# Nanobody mutants against TsaE

The target is the tRNA threonylcarbamoyladenosine biosynthesis protein TsaE from Burkholderiaceae.

Target sequence: MPAAPVASVEPLTPLSERVFELPDEAASLAFGERFANALRATRAGLHVHLLGDLGAGKTTLVRATLHALGHTGRVRSPTYTLVEPYRIVPREDDVNELEAPRVYDIYHFDLYRFADPAEWIEAGFREYFDGHALCLVEWPQKAGALIGAPDLSLSLDLAGEGRVLTARAYSARGKDCLDRC

Starting nanobody and initial baseline, numbered sequentially like the target: QVQLVESGGGSVQAGGSLRLSCAASGSLGSFDYLAWFRQAPGKGREGVAVISKKKYYADAVKGRFTISQDNAKNTLYLQMNSLKPEDTAMYYCAAFNWDPDYTDYDDFYNFFYWGQGTQVTVSS

This is the structural model for those sequences.
Amino acid sequence: MPAAPVASVEPLTPLSERVFELPDEAASLAFGERFANALRATRAGLHVHLLGDLGAGKTTLVRATLHALGHTGRVRSPTYTLVEPYRIVPREDDVNELEAPRVYDIYHFDLYRFADPAEWIEAGFREYFDGHALCLVEWPQKAGALIGAPDLSLSLDLAGEGRVLTARAYSARGKDCLDRC
Amino acid sequence: QVQLVESGGGSVQAGGSLRLSCAASGSLGSFDYLAWFRQAPGKGREGVAVISKKKYYADAVKGRFTISQDNAKNTLYLQMNSLKPEDTAMYYCAAFNWDPDYTDYDDFYNFFYWGQGTQVTVSS
């Protein structure tokens, strides 16, 4: 029998990175619109991590993105329920672009209240990451590596009165989406 | 650097049992979290069970699988009972620590060690 194999960790190494300056809330809303357009063009599910401290604008970005995708109701972070589902029917002008309308399933997670990363295993959320849904995860570090690698991370940092958004792609899907922003 | 080696996989009929073992070259007690993952053909790797201060199980295996640790033998176990064809997968043990206060997000995955896996095949 061969010698025991060496255990290793696959590093979380980005394929690409882009930096966006968001000097005010209007710029953040405009980024949400660009991100929504990139998501439509990607036509596949995406696992997205949202990084930043409390008040960095993560939920504002989710709201802007969901509204730009066609959601008209409230968007709040699901701190107690851990996940909030959305189903979005594409607009009629999307149909006129030679493709059948697609219903988008979107899941917004907030893991802030996790006490132990292993709660990820018991929560049963793995099924939401099915390759077809958009998964937007706030506080993914609360699950550690158990959540798995994202396709894309969006990190919001304060910069004076505005924000700097650092986007990193970790998969071909993530890179395709990021290139379109 | 830690080496993890799984054993105990094999073929079994539905309803049967298997016990997986994971031997480590370093002390398993140095890790806050020990885990079993599995990967079925064409699917991503998914968590099955985690042991830390308490035991955690994926919903699909609750009541059928038991994770345990024997510190004297420096070995992690997965007892799998009432096996189903859906349990067919490559099974991996993993060991990691986690502290968001001291580990940057990009580094979390650098402290997560994997074995090479052991195949479990459940026939109907």
């Amino acid at each position: 029998m061969p010698a025991a194999p060496v255990a290793s960790v696959e590093p979380l190494t980005p394929l690409s990175e882009r930096v966006f300056e968001l000097p005010d809330e209007a710029a953040s809303l405009a980024f949400g619109e660009r991100f929504a357009n990139a998501l439509r063009a990607t036509r596949a599910g995406l696992h997205v991590h949202l990084l930043g401290d409390l008040g960095a604008g993560k939920t504002t970005l989710v709201r802007a993105t969901l509204h730009a995708l066609g959601h008209t109701g409230r968007v709040r972070s699901p701190t107690y329920t851990l996940v909030e589902p959305y189903r979005i029917v594409p607009r009629e002008d999307d149909v006129n672009e030679l493709e059948a309308p697609r219903v988008y399933d979107i899941y917004h997670f907030d893991l802030y209240r996790f006490a132990d990363p292993a709660e990820w295993i018991e929560a049963g959320f793995r099924e939401y990451f099915d390759g077809h849904a958009l998964c937007l995860v706030e506080w993914p570090q609360k699950a550690g590596a158990l959540i798995g690698a994202p396709d894309l991370s969006l990190s919001l940092d304060l910069a004076g009165e505005g924000r700097v958004l650092t986007a990193r792609a970790y998969s071909a899907r993530g890179k395709d989406c990021l290139d379109r922003c | 650097q830690v080496q993890l080696v799984e054993s105990g996989g094999g073929s079994v009929q539905a309803g049967g049992s298997l016990r997986l073992s994971c031997a480590a070259s370093g002390s398993l007690g140095s890790f806050d979290y020990l885990a079993w993952f599995r990967q079925a053909p064409g699917k991503g790797r998914e968590g099955v069970a985690v042991i830390s201060k308490k035991k955690y199980y994926a919903d699909a295996v609750k009541g059928r699988f038991t994770i345990s640790q024997d510190n004297a033998k420096n070995t992690l176990y997965l007892q799998m009972n009432s096996l189903k064809p859906e349990d067919t997968a490559m099974y991996y043990c993993a060991a990691f620590n986690w502290d968001p206060d001291y580990t940057d997000y990009d580094d979390f995955y650098n402290f997560f060690y994997w074995g090479q896996g052991t195949q479990v095949t459940v026939s109907s």

Every structure and effect described here is computed rather than measured.

## Mutant 1

Problem: In the binder's CDR2, Ser52 grazes target Asp116, while Tyr56 hydrogen-bonds to it and contacts Ala118 and Glu122. What does Ser52Tyr/Tyr56Glu do to predicted affinity?

Solution: It lowers it sharply, and no reliable pose emerges. Glutamate beside the target's acidic residues may be repelled, though the bulkier Tyr52 could also interfere.

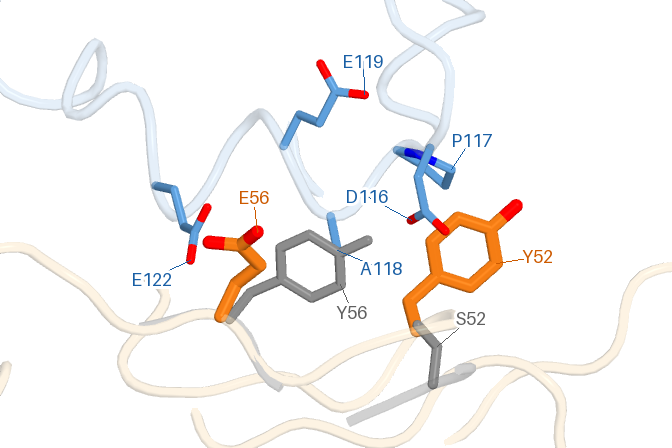
Ser52Tyr/Tyr56Glu overlaid on the baseline pose, with old side chains gray, new ones orange and target residues, including Asp116 and Glu122, blue. Throughout, dashed lines are the polar contacts of just the one model drawn; the text follows the consensus of the predictions, so the two can differ.

## Mutant 2

Problem: In CDR3, Trp98 contacts target Pro117, Gln141 and Lys142; Tyr105 contacts target Leu12, His49 and Leu51; Asp106 salt-bridges target Arg168. Is Trp98Tyr/Tyr105Ile/Asp106Phe predicted to bind more tightly than the baseline?

Solution: No, far more weakly, with no dependable pose. Shrinking the aromatic side chains and removing the charge could each contribute.

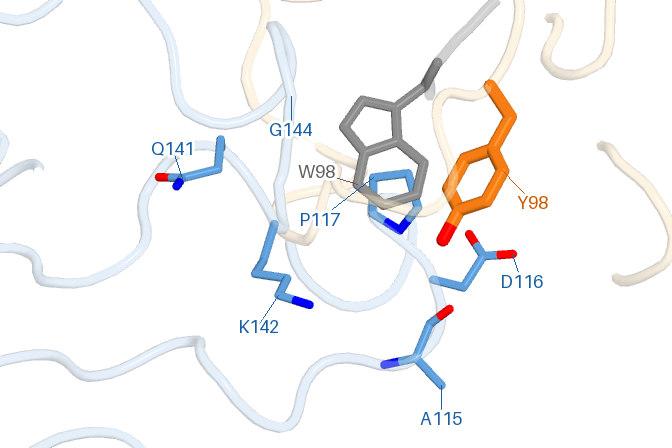
Trp98Tyr overlaid on the baseline pose near target Pro117, Gln141 and Lys142.

## Mutant 3

Problem: Binder Tyr56 hydrogen-bonds to target Asp116, and binder Tyr105 to target His49. Classify Tyr56Leu/Tyr105Asn as affinity-enhancing, affinity-reducing or neutral in the prediction.

Solution: Strongly affinity-reducing. The binder cannot be placed with confidence, perhaps because neither replacement offers tyrosine's broad packing surface.

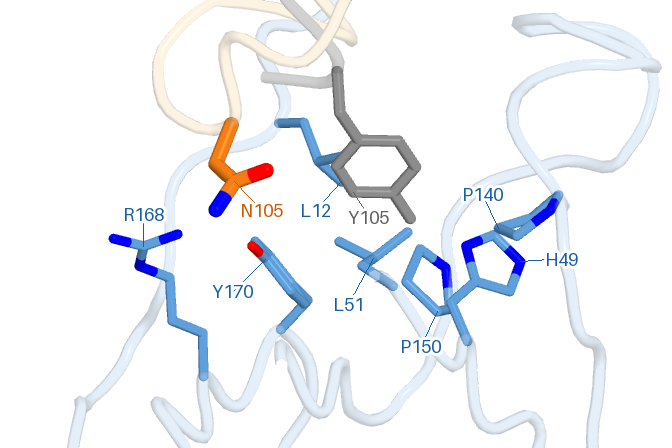
Tyr105Asn overlaid on the baseline pose near target Leu12, His49 and Leu51.

## Mutant 4

Problem: Binder Val50 (CDR2) and Phe96 (CDR3) rest against target Leu146, and binder Trp98 against target Pro117. How does Val50Ile/Phe96Leu/Trp98Ile affect predicted affinity?

Solution: It falls steeply, and the pose is uncertain. All the replacements are hydrophobic, suggesting that shape matters too.

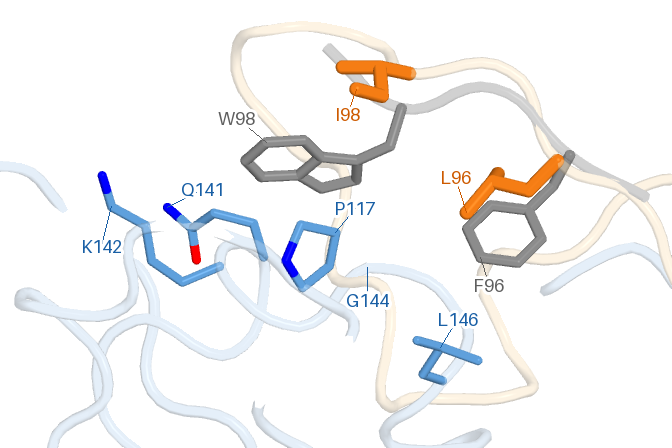
Phe96Leu/Trp98Ile overlaid on the baseline pose near target Pro117, Lys142 and Leu146.

## Mutant 5

Problem: Binder Asp32 (CDR1) has no lasting target contact, Asp106 pairs with target Arg168, and Phe108 (CDR3) lies against target Gln141 and Gly144. Does Asp32Glu/Asp106Glu/Phe108Ile bind more tightly in the model?

Solution: Yes, and it becomes the baseline. Glu106 trades the salt bridge for packing on target Leu12 and Tyr170, hydrogen-bonding to the latter. Ile108 adds target Ala145, while Glu32 remains unengaged. Better packing is plausible, but no single change can be credited.

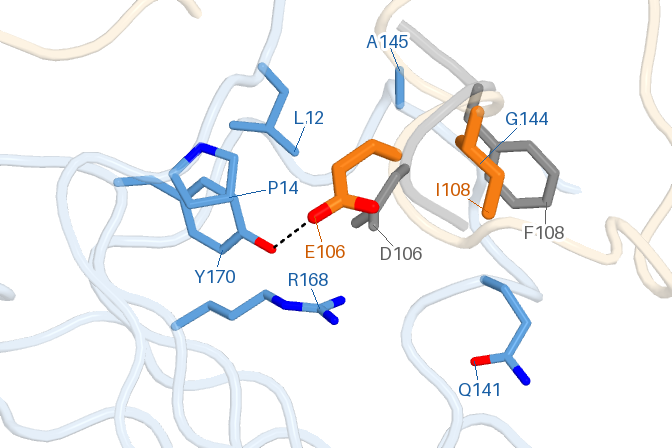
Asp106Glu/Phe108Ile beside target Leu12, Ala145, Arg168 and Tyr170.

## Mutant 6

Problem: Binder Asp59 (CDR2) has no stable contact; Asn110 (CDR3) touches target Pro11 and hydrogen-bonds to the Leu12 backbone. Is Asp59Gln/Asn110Glu predicted to be enhancing, reducing or neutral?

Solution: Neutral, so the baseline stays. Gln59 brushes target Glu122, and Glu110 only skims target Val9 and Pro11. The lost hydrogen bond appears dispensable here.

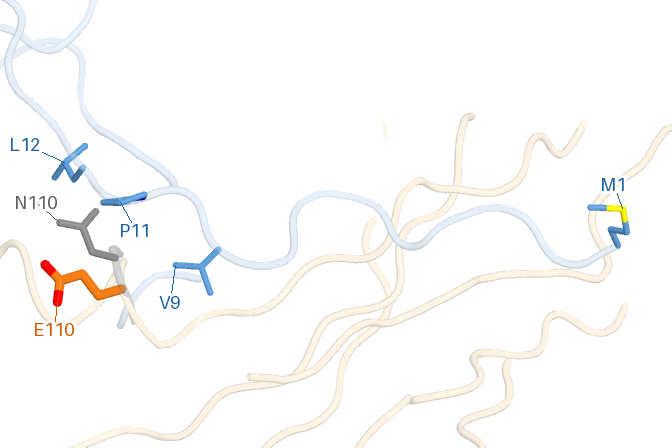
Asn110Glu beside target Val9, Pro11 and Leu12.

## Mutant 7

Problem: Binder Glu106 contacts target Leu12 and Tyr170; Ile108 contacts target Gln141, Gly144 and Ala145. What does Glu106Asp/Ile108Asp do to expected affinity?

Solution: It lowers it greatly. Asp106 scarcely reaches the target, and Asp108 loses steady contact. The starting design accommodates Asp106, so placing a charge against the uncharged patch at 108 is the likelier problem.

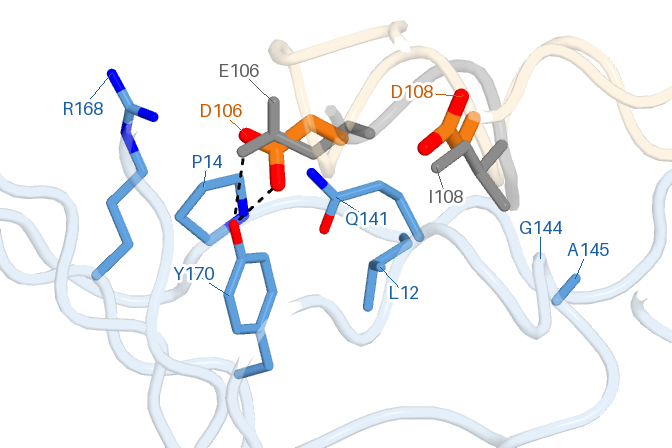
Glu106Asp/Ile108Asp beside target Leu12, Gln141, Ala145 and Tyr170.

## Mutant 8

Problem: In CDR3, Tyr109 packs against target Leu12, Ala145, Gly148 and Ala149, hydrogen-bonding to the Gly148 backbone. Binder Phe112 contacts target Ala145 and Leu146. Is Tyr109Phe/Phe112Val predicted to bind more tightly?

Solution: Yes, and it becomes the baseline. Phe109 loses the hydrogen bond but adds target Ile147. Val112 gives up the old packing, and its backbone hydrogen-bonds to target Ser8; binder Ile108 leaves target Ala145. The largely nonpolar site may suit a ring without a hydroxyl, although either change could be responsible.

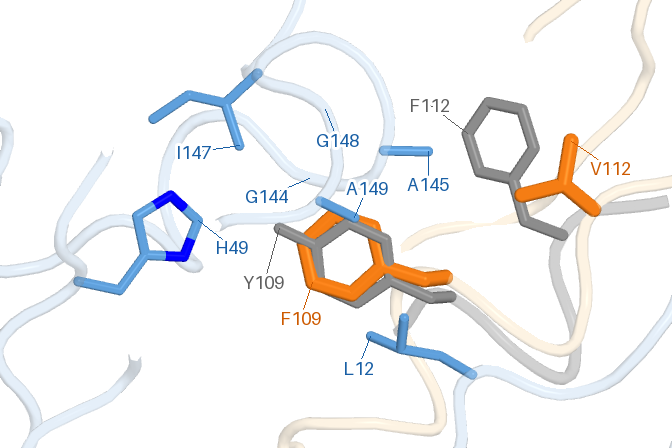
Tyr109Phe/Phe112Val with target Leu12, Ala145, Ile147 and Gly148.

## Mutant 9

Problem: Binder Tyr33 (CDR1) lies against target Asp116 and Pro117, while Tyr57 and Ala58 (CDR2) graze target Ile121. Classify the predicted effect of Tyr33Arg/Tyr57Leu/Ala58Tyr.

Solution: Affinity-reducing. Arg33 salt-bridges target Asp116, Leu57 disengages, and Tyr58 stays peripheral. The pose shifts, and binder Tyr56 leaves target Ala118 and Glu122. That lost packing may outweigh the new charge pairing.

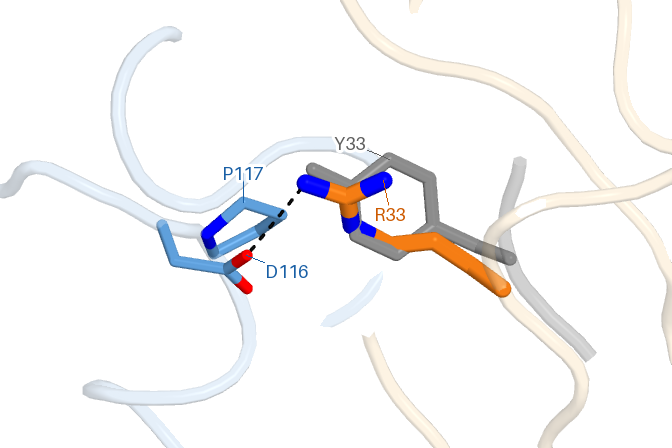
Tyr33Arg beside target Asp116 and Pro117.

## Mutant 10

Problem: Binder Tyr33 covers target Asp116 and Pro117; Lys54 (CDR2) makes no persistent contact. How does predicted affinity respond to Tyr33Leu/Lys54Arg?

Solution: It drops. Leu33 merely brushes target Leu146, while Arg54 salt-bridges target Glu122 and binder Ser52 and Tyr56 hydrogen-bond to target Asp116. Together with mutant 9, this suggests that the ring at 33 is hard to replace.

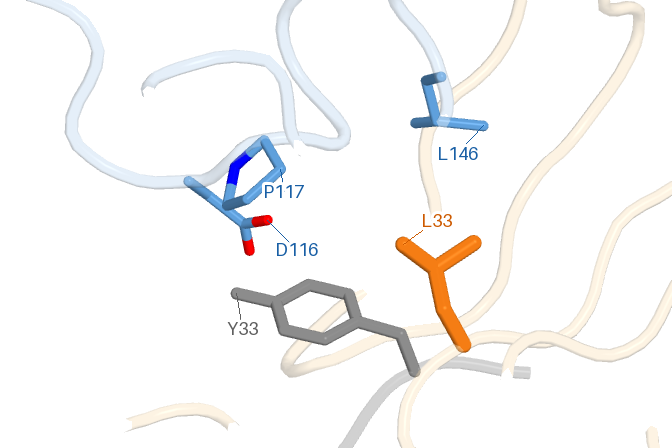
Tyr33Leu with target Asp116, Pro117 and Leu146.

## Mutant 11

Problem: Binder Tyr56 packs against target Ala118 and Glu122. Binder Trp98 contacts target Pro117 and Lys142 and hydrogen-bonds to the Gln141 backbone. Is Tyr56Arg/Trp98Tyr expected to bind more tightly?

Solution: No, much more weakly. Arg56 salt-bridges target Asp116 and Glu122, and Tyr98 keeps the hydrogen bond but exchanges target Lys142 for Gly144. The pose shifts and binder Tyr33 loses target Asp116. A disturbed fit may be responsible, but the contacts hardly explain so large a drop.

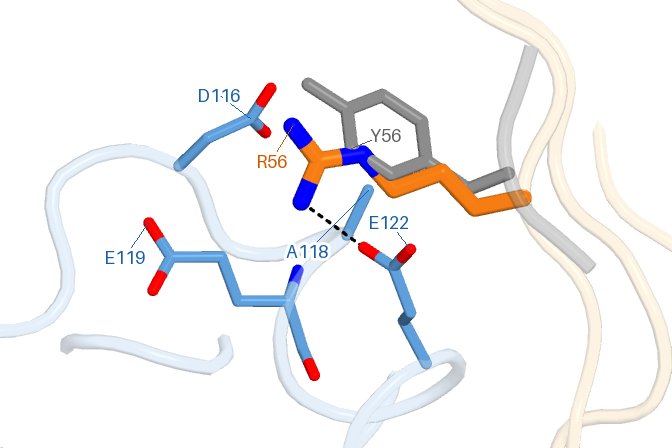
Tyr56Arg beside target Asp116, Ala118 and Glu122.

## Mutant 12

Problem: Binder Val50 contacts target Ala118, Ile121 and Leu146. Glu106 now salt-bridges target Arg168 and hydrogen-bonds to Tyr170, while binder Phe109 spans target Leu12, Ala145 and Ile147 through Ala149. Is Val50Ile/Glu106Ser/Phe109Leu enhancing, reducing or neutral in the model?

Solution: Strongly reducing. Ile50 keeps its partners, but Ser106 disengages, Leu109 retains only target Leu12, and binder Ile108 loses target Gln141. Weakened CDR3 packing is a likely cause.

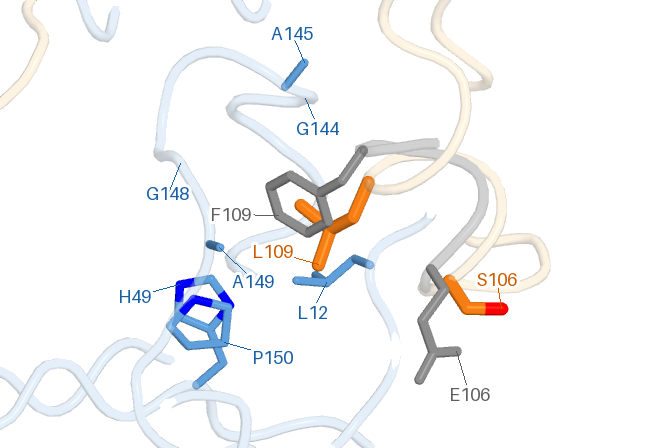
Glu106Ser/Phe109Leu with target Leu12, Ala145, Gly148 and Ala149.

## Mutant 13

Problem: Binder Glu106 bonds to target Arg168 and Tyr170, and Phe111 (CDR3) skims target Pro5 and Ala7. What does Glu106Ala/Phe111Asn do to predicted affinity?

Solution: It raises it greatly, giving a new baseline. Ala106 packs against target Leu12 and Tyr170, and Asn111 against target Pro2. The pose shifts: binder Phe37, Tyr56 and Trp98 gain target Ala145, Ile121 and Ala115 respectively, while binder Val50, Phe96 and Tyr105 each give up an interaction. Binder Asp104 pairs with target Arg168. The changes may together let CDR3 settle better, with no charge needed at 106.

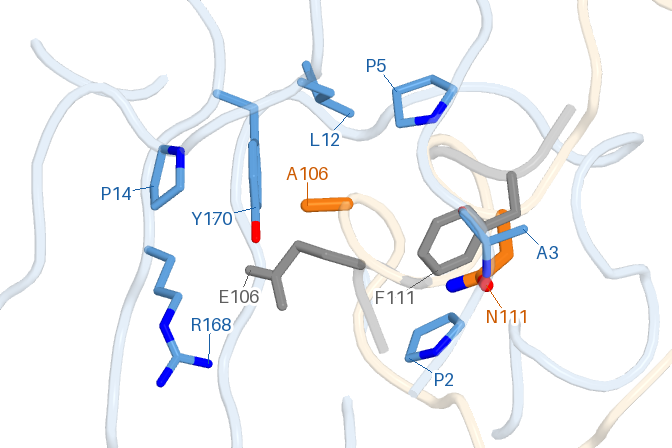
Glu106Ala/Phe111Asn beside target Pro2, Leu12, Arg168 and Tyr170.

## Mutant 14

Problem: Binder Phe109 now rests on target Val9 and Leu12; Asn110 contacts target Pro11 and the Leu12 backbone. Is Phe109Thr/Asn110Thr predicted to bind more tightly?

Solution: No, far more weakly. Thr109 hydrogen-bonds to the target's Leu12 backbone but loses the packing, and Thr110 keeps only target Pro11. The pose shifts, undoing the gains at binder Phe37, Tyr56 and Trp98. Since mutant 6 tolerates losing Asn110, the missing ring is the stronger suspect.

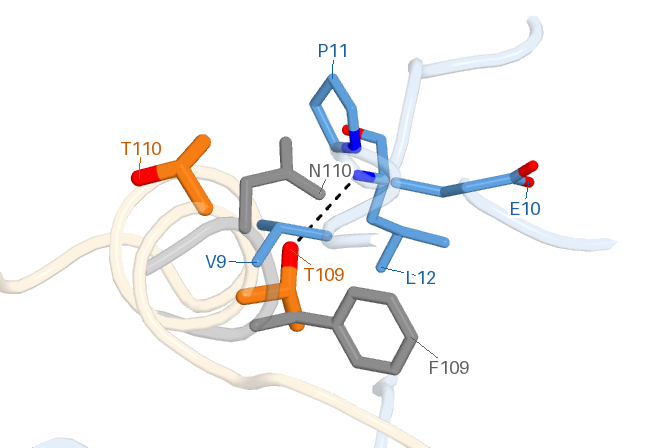
Phe109Thr/Asn110Thr beside target Val9, Pro11 and Leu12.

## Mutant 15

Problem: Binder Leu34 (CDR1) lacks steady target contact, and Thr103 (CDR3) touches target Gln141. Classify the predicted effect of Leu34Val/Thr103Asp.

Solution: Neutral, so the baseline stays. Val34 remains unengaged, Asp103 adds target Leu51, and target Ile121 switches from binder Tyr56 to Val50. These adjustments seem too minor to matter.

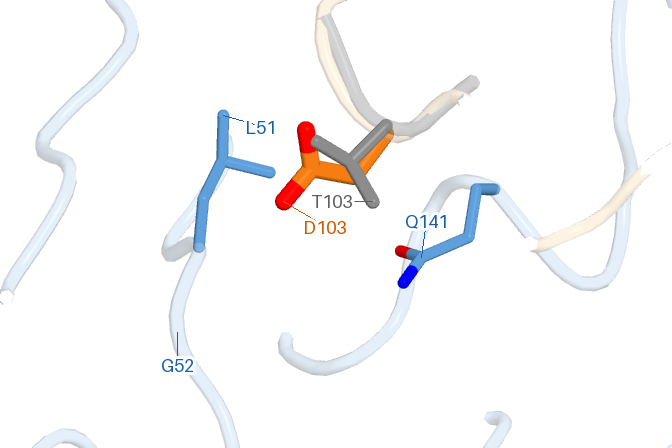
Thr103Asp beside target Leu51 and Gln141.

## Mutant 16

Problem: Binder Asp59 grazes target Gly124, and Trp98 contacts target Ala115, Pro117, Gln141 and Lys142. Binder Tyr105 lies against target Leu12, His49, Ala145 and Ile147 through Pro150. What does Asp59Phe/Trp98Met/Tyr105Trp do to predicted affinity?

Solution: It leaves it essentially unchanged, and the baseline stays. Phe59 brushes target Ile121, and Met98 packs on target Pro117 and Gly144 without the backbone hydrogen bond. Trp105 loses target Leu12 and His49 but gains Tyr170. The replacements may preserve enough packing, or gains and losses may cancel.

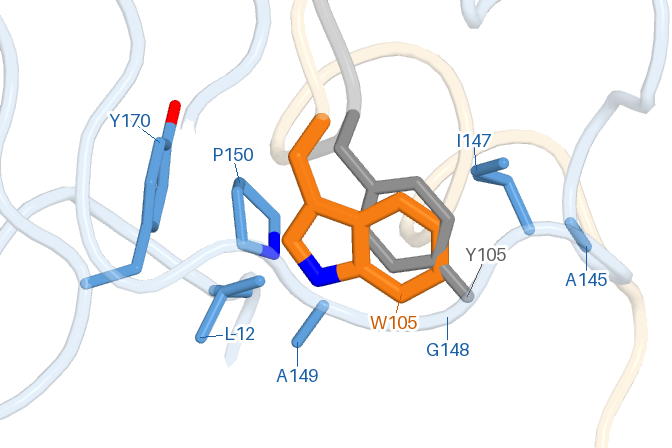
Tyr105Trp beside target Ala145, Ile147, Pro150 and Tyr170.

## What the predictions favor

Mutant 13 is the best design, with a confidently modelled interface and far better predicted binding than the start. It carries Asp32Glu/Asp106Ala/Phe108Ile/Tyr109Phe/Phe111Asn/Phe112Val.

Final sequence: QVQLVESGGGSVQAGGSLRLSCAASGSLGSFEYLAWFRQAPGKGREGVAVISKKKYYADAVKGRFTISQDNAKNTLYLQMNSLKPEDTAMYYCAAFNWDPDYTDYADIFNNVYWGQGTQVTVSS

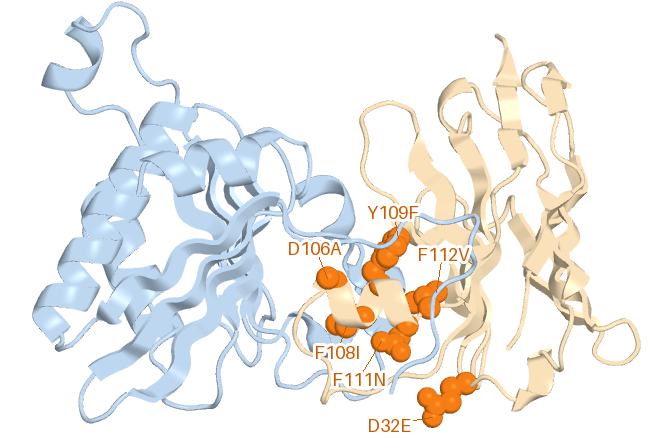
The final complex, with the target pale blue, the binder pale orange and side chains that differ from the start as orange spheres.

Because the changes come in groups, preferences at single positions are inferences. The predictions favor a CDR3 that packs broadly: a large aromatic at 105 against target Ala145 through Pro150, phenylalanine at 109 against target Val9 and Leu12, and a hydrophobe such as isoleucine at 108. Alanine suits 106, with binder Asp104 answering target Arg168. Trp98 covers target Pro117 and Lys142, though methionine passes in one combination.

Around target Asp116 through Glu122, the predictions favor tyrosines at binder 33 and 56. Binder Phe37 and Val50 cover target Leu146, and framework Glu46 pairs with target Arg126.

They disfavor trading those tyrosines for charged or aliphatic side chains, even when a salt bridge forms, as well as placing an acid at 108 or removing the ring at 105 or 109.